Interviewer: The target is a bacterial DUF6915 domain-containing protein: MAHPYHHAVSSARTFGGQPEEYLPIHNWFDQTKAHLPDVRHRALLHSSFGIFLCEQVFGATLTLATGRQVPVRLIGEQHVREDMGGEIPTVQDWLGDLPLRPWMTRGAARLSEEGT

The starting nanobody, numbered sequentially, is: EVQLVESGGGLVQPGGSLRLSCAASGVDSSNSIMGWFRQAPGKGREFVATHIIYEGKERTNYADSVKGRFTISRDNAGNSVYLQMNSLRAEDTAVYYCLFKRLNYGRGSGGINYWGQGTQVTVSS

Here is the predicted structure of the unmutated complex.
Amino acid sequence: MAHPYHHAVSSARTFGGQPEEYLPIHNWFDQTKAHLPDVRHRALLHSSFGIFLCEQVFGATLTLATGRQVPVRLIGEQHVREDMGGEIPTVQDWLGDLPLRPWMTRGAARLSEEGT
Amino acid sequence: EVQLVESGGGLVQPGGSLRLSCAASGVDSSNSIMGWFRQAPGKGREFVATHIIYEGKERTNYADSVKGRFTISRDNAGNSVYLQMNSLRAEDTAVYYCLFKRLNYGRGSGGINYWGQGTQVTVSS
């Protein structure tokens, strides 16, 4: 399992600058470890939608100490690919087989009430 | 307002030592990076050393060219950072800039670099 610093080193190698400049973004992706005890915590943010959310939190670019701007989307894609075997799962990939539960819907089975 | 003031630069012979200081004002130093970058004439700004405080833990990092010769430290309040430079070489000649950068997850607030005006270090016989 990759540590956030490992991702930060990879980002610095790919995009320039120092690993510490990337730590806030990489730590953001892995914050979900506090909420699930295993790799399934990645279902929450390790996706194309999680990368979109990353851009909403940090903006479109990260400005390095040198003034160079790095697209946050590329940093997020790198993090997710490193953790997901080179892939960027979609929400459908993560959740497409999730069983429906009563609390996920509203407006319940009115037809059932009428039939009985 | 964040302001950074570097001091301690000067002229020194090869093999000598200098200690740089950077005093920050207007900062909250919890969850932050402070550090030093340098720029030689005609070159880009280059990483030297950082001191990070993040979630109550401290980390330091050094450029390979300065490992074993330079030591970064931060005062107890976290508002000043120091660079002890030993075994100085001609290639260490540069303007040294202090960096402050907040580490937070708020929209648009975590990507801002704050820089001092720089202090000249010249290593020459």

All structures and outcomes here are unverified computational predictions, not measurements.

What do p.Arg59Val and p.Gly106Val do to the binder?

Designer: Computed binding stays about level, so the baseline stands. In CDR2, Arg59 grazes target Tyr5, while valine grazes target Glu20. In CDR3, position 106 only brushes target Val57 with either residue.

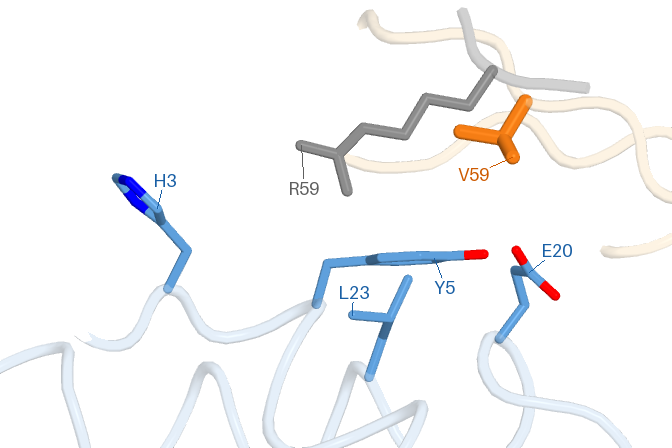
The p.Arg59Val change near target Tyr5 and Glu20, with the old side chain gray, the new orange and target residues blue. Only one of the repeated predictions is pictured each time, with dashes for its possible hydrogen bonds; some don't hold up in repeat predictions, and the text doesn't count them.

Interviewer: What about p.Arg107Pro with p.Ser109Asn, in CDR3?

Designer: The modelled interaction gets stronger, and this becomes the baseline. Arg107 hydrogen-bonds to the backbone of target Gln56, whereas proline rests its nonpolar ring against target Val57. Position 109 makes no lasting contact either way, though neither change is isolated.

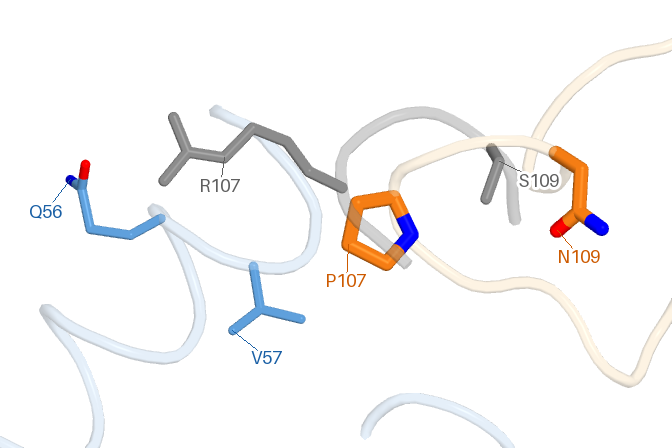
The p.Arg107Pro and p.Ser109Asn changes near target Gln56 and Val57.

Interviewer: And p.Leu99Lys with p.Tyr105Phe, in the same loop?

Designer: Computed binding goes down sharply. In the baseline, Leu99 meets target Ala65, while Tyr105 hydrogen-bonds to the target's Glu21 backbone and lies against its Pro24, Phe58 and Leu62. The variant cannot be placed reliably. Losing the hydroxyl or putting charge at a nonpolar contact could be responsible.

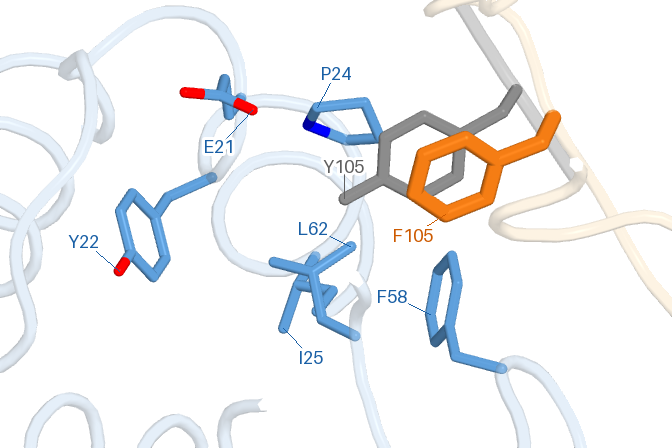
The p.Tyr105Phe change among target Glu21, Pro24, Phe58 and Leu62.

Interviewer: How do p.Arg59Tyr and p.Leu103Arg fare?

Designer: They are strongly disfavored by the calculation. In this baseline, Arg59 forms a salt bridge with target Glu20, and CDR3's Leu103 leans on target Glu20 and Glu21. The new arrangement is uncertain, but tyrosine cannot keep that charge pair, and arginine may fit leucine's space poorly.

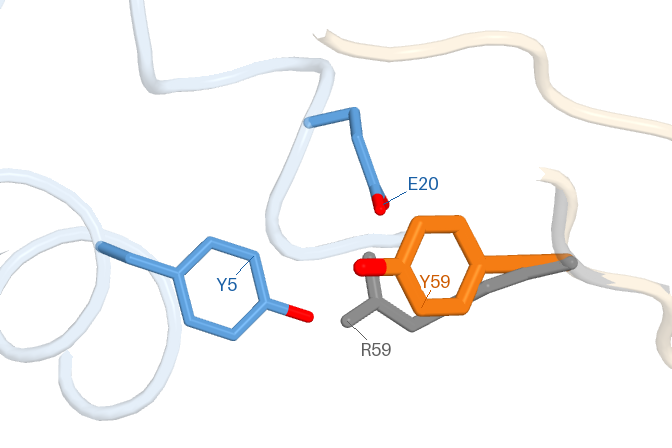
The p.Arg59Tyr change, overlaid on the baseline pose, near target Tyr5 and Glu20.

Interviewer: What comes of p.Ser29Val with p.Pro107Ile?

Designer: That pair is predicted to bind worse, with no dependable pose. Ser29, in CDR1, has no regular partner to lose, while Pro107 sits against target Val57. Isoleucine is also nonpolar, so proline's backbone restraint may matter.

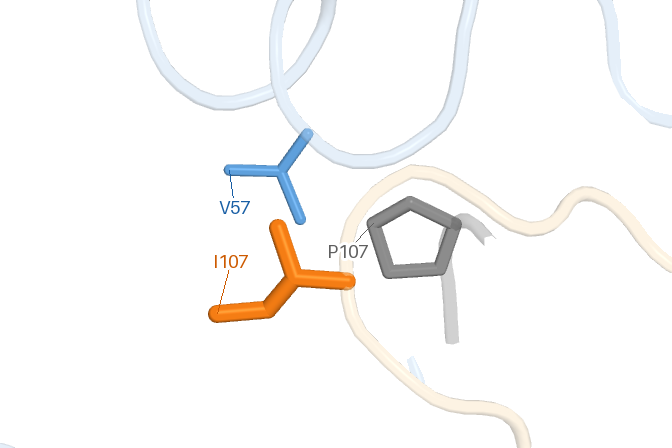
The p.Pro107Ile change, overlaid on the baseline pose, beside target Val57.

Interviewer: And p.Glu55Leu with p.Tyr105Asp?

Designer: They are expected to reduce affinity greatly, and the binder's placement is unresolved. CDR2's Glu55 has no stable contact in the baseline. Aspartate at 105 removes the ring covering target Pro24, Phe58 and Leu62 and could bring negative charge near target Glu21, both plausible costs.

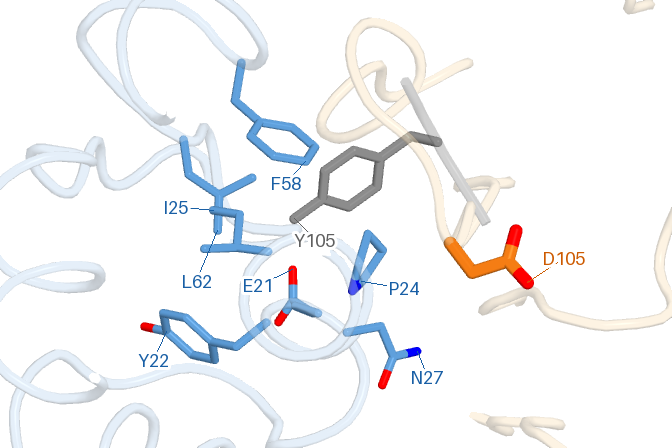
The p.Tyr105Asp change, overlaid on the baseline pose, near target Glu21, Pro24 and Phe58.

Interviewer: What happens with p.Lys57Glu and p.Tyr105Ile?

Designer: The modelled interaction gets weaker. Position 57, in CDR2, has no consistent partner before or after. Ile105 still touches target Pro24 but loses target Phe58, Leu62 and the Glu21 hydrogen bond, suggesting that hydrophobicity alone cannot replace tyrosine's reach.

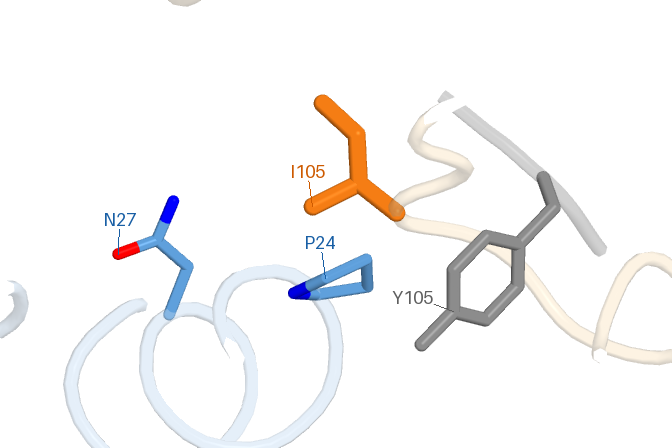
The p.Tyr105Ile change near target Pro24 and Asn27, with the old binder overlaid on the new pose.

Interviewer: How about p.Lys57Arg with p.Pro107Glu?

Designer: Computed binding goes up substantially, and both enter the baseline. Arg57 finds no lasting partner, and Glu107 only skims target Val57, where proline packed, so their own contacts don't explain it. Elsewhere, binder Lys101 gains a salt bridge to target Glu21, binder Tyr105 packs against that glutamate, and binder Tyr54 meets target Pro24, although binder Phe37 leaves target Ala65. The loops may settle more snugly.

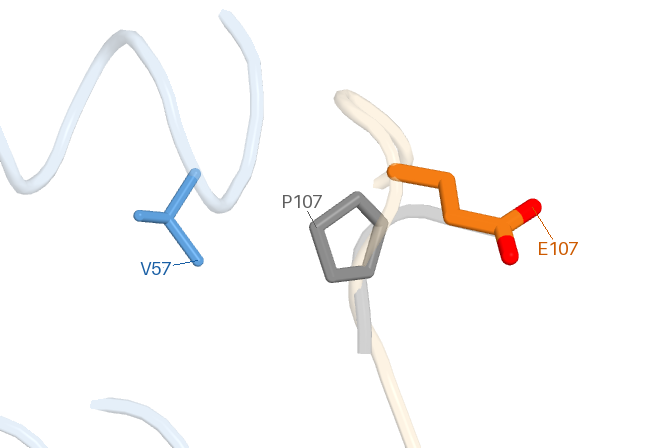
The p.Pro107Glu change beside target Val57.

Interviewer: What do p.Glu107Ile and p.Asn109Ser do?

Designer: This variant is predicted to bind far worse. Both positions still touch the target lightly around Val57, which explains little. Amid other contact gains and losses, the packing of binder Tyr54 on target Pro24 and binder Tyr105 on target Glu21 disappears, so the cost may be indirect.

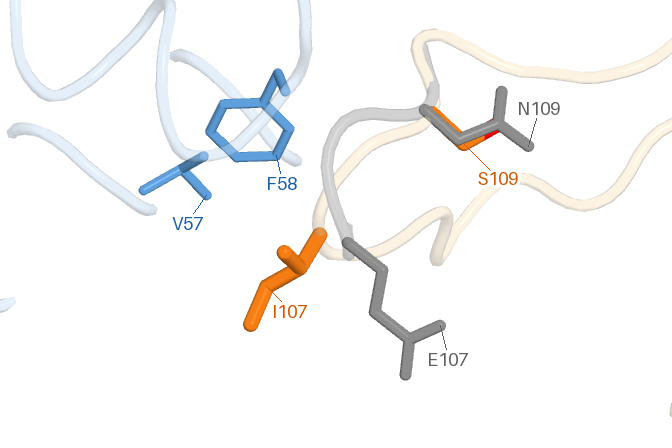
The p.Glu107Ile and p.Asn109Ser changes near target Val57 and Phe58.

Interviewer: And p.Tyr105Trp with p.Gly111Thr, both in CDR3?

Designer: The modelled interaction gets much weaker. The pose shifts: Trp105 lies against target Asn27, Trp28, Gln31 and Phe58, giving up Glu21, Pro24 and Leu62. Gly111 grazed target Thr63, while threonine presses on target Phe58 and Leu62. The added bulk may displace the loop.

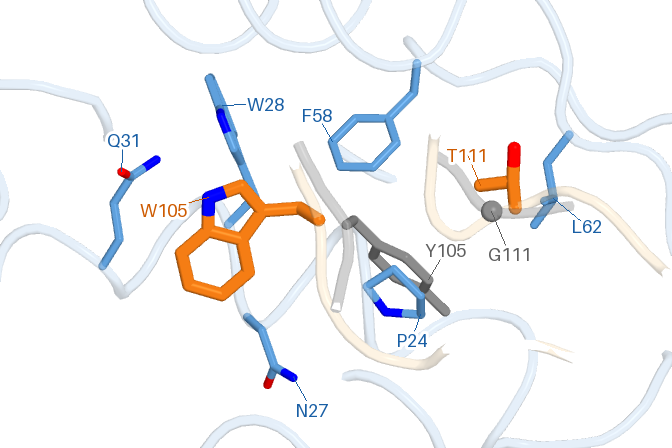
The p.Tyr105Trp and p.Gly111Thr changes near target Trp28, Phe58 and Leu62, with the old binder overlaid on the new pose.

Interviewer: What about p.Lys101Pro with p.Gly110Pro?

Designer: The calculation heavily disfavors them and yields no trustworthy pose. In the baseline's CDR3, Lys101 pairs with target Glu21 and hydrogen-bonds to the target's Thr63 backbone, while Gly110 bonds backbone to backbone with target Phe58 and Thr63. Proline has neither a charge nor a backbone NH, which probably disrupts this network.

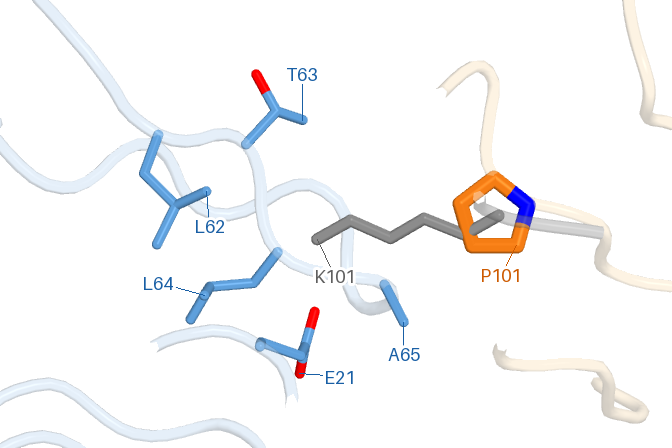
The p.Lys101Pro change, overlaid on the baseline pose, near target Glu21 and Thr63.

Interviewer: And the trial of p.Lys101Met with p.Gly106Met?

Designer: Computed binding drops steeply, and the geometry is uncertain. Methionine approaches lysine's length but cannot reproduce its bonds to target Glu21 and Thr63. Replacing Gly106, which just brushes target Val57 and Phe58, might also crowd the loop.

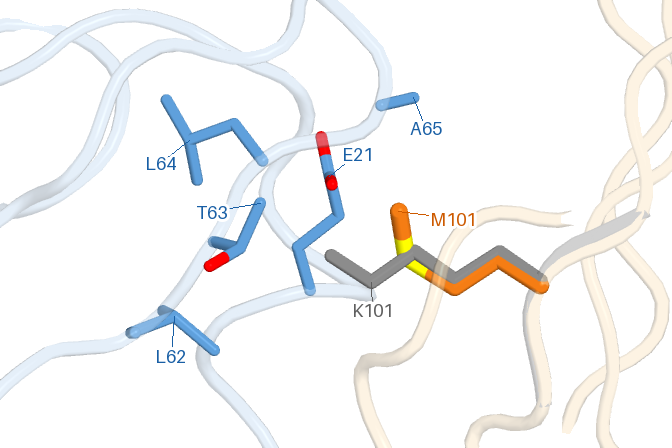
The p.Lys101Met change, overlaid on the baseline pose, near target Glu21 and Thr63.

Interviewer: How do p.Arg59Asn and p.Gly108Lys compare?

Designer: They are expected to reduce affinity. Arg59's salt bridge to target Glu20 and hydrogen bond to target Gln18 give way to asparagine's hydrogen bond with Glu20. In CDR3, position 108 loses its backbone bond to target Val57, and Gly110 loses its backbone bonds too. Either change could contribute.

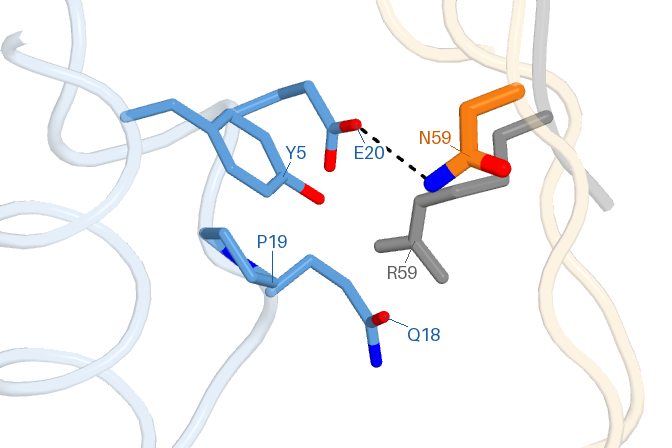
The p.Arg59Asn change near target Gln18 and Glu20.

Interviewer: What follows from p.Glu55Gln with p.Asn113Phe?

Designer: The design is predicted to bind much worse. Position 55 skims target Asn27 either way. CDR3's Asn113 hydrogen-bonds to the backbone of target Leu64 and Ala65, where phenylalanine can only pack. Binder Lys101 also loses its salt bridge. New nonpolar contacts apparently fail to compensate.

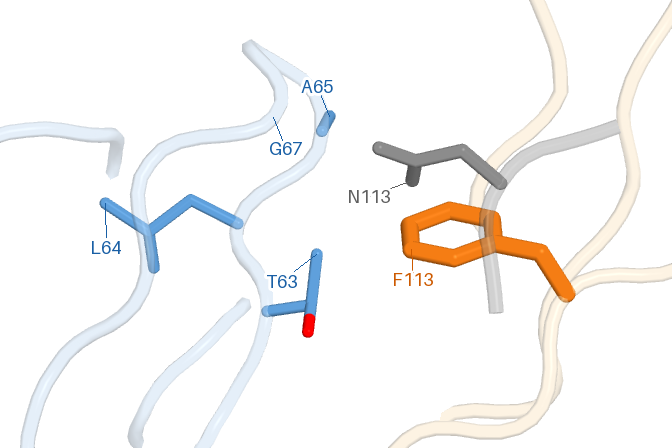
The p.Asn113Phe change near target Thr63, Leu64 and Ala65.

Interviewer: And p.Tyr54Phe with p.Gly108Thr?

Designer: They are expected to enhance affinity, and both are kept. In CDR2, Phe54 retains tyrosine's packing against target Glu20, Leu23 and Pro24 without its hydrogen bond to target Asn27. Thr108 loses glycine's bond to target Val57, binder Gly110 loses its backbone bonds, and binder Asn113 loses its bond to target Ala65. These losses leave the improvement unexplained.

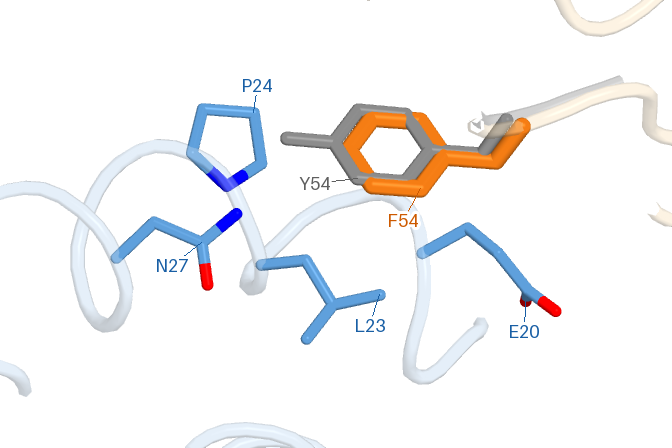
The p.Tyr54Phe change near target Glu20, Leu23, Pro24 and Asn27.

Interviewer: Which design is best overall?

Designer: The one carrying p.Tyr54Phe, p.Lys57Arg, p.Arg107Glu, p.Gly108Thr and p.Ser109Asn. It is predicted to bind far better than the start, with a confidently modelled interface: EVQLVESGGGLVQPGGSLRLSCAASGVDSSNSIMGWFRQAPGKGREFVATHIIFEGRERTNYADSVKGRFTISRDNAGNSVYLQMNSLRAEDTAVYYCLFKRLNYGETNGGINYWGQGTQVTVSS

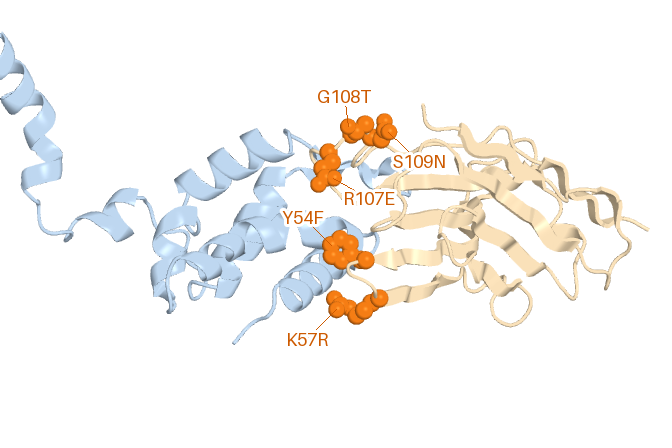
The final complex, target pale blue and binder pale orange, with side chains differing from the start as orange spheres.

Interviewer: What does this target want from a binder?

Designer: The predictions favor positive charges facing the target's acidic helix: Arg59 for target Glu20 and Lys101 for target Glu21, with binder Leu103 against both. They favor an aromatic ring at 54 over target Leu23 and Pro24, and tyrosine at 105, which reaches the target's Pro24, Phe58 and Leu62 while bonding to its Glu21 backbone. Polar Asn113 suits the target's Leu64 backbone, and nonpolar Leu99 suits its Ala65. Glutamate at 107 accompanies the largest predicted gain despite little contact.

The changes come in pairs, so individual preferences are inferences. Still, the predictions argue against replacing binder Tyr105, removing either salt bridge, putting positive charge at 99 or 103, or placing isoleucine at 107 or a bulky ring at 113. The hydrogen bonds from binder positions 54, 108 and 110 appear dispensable.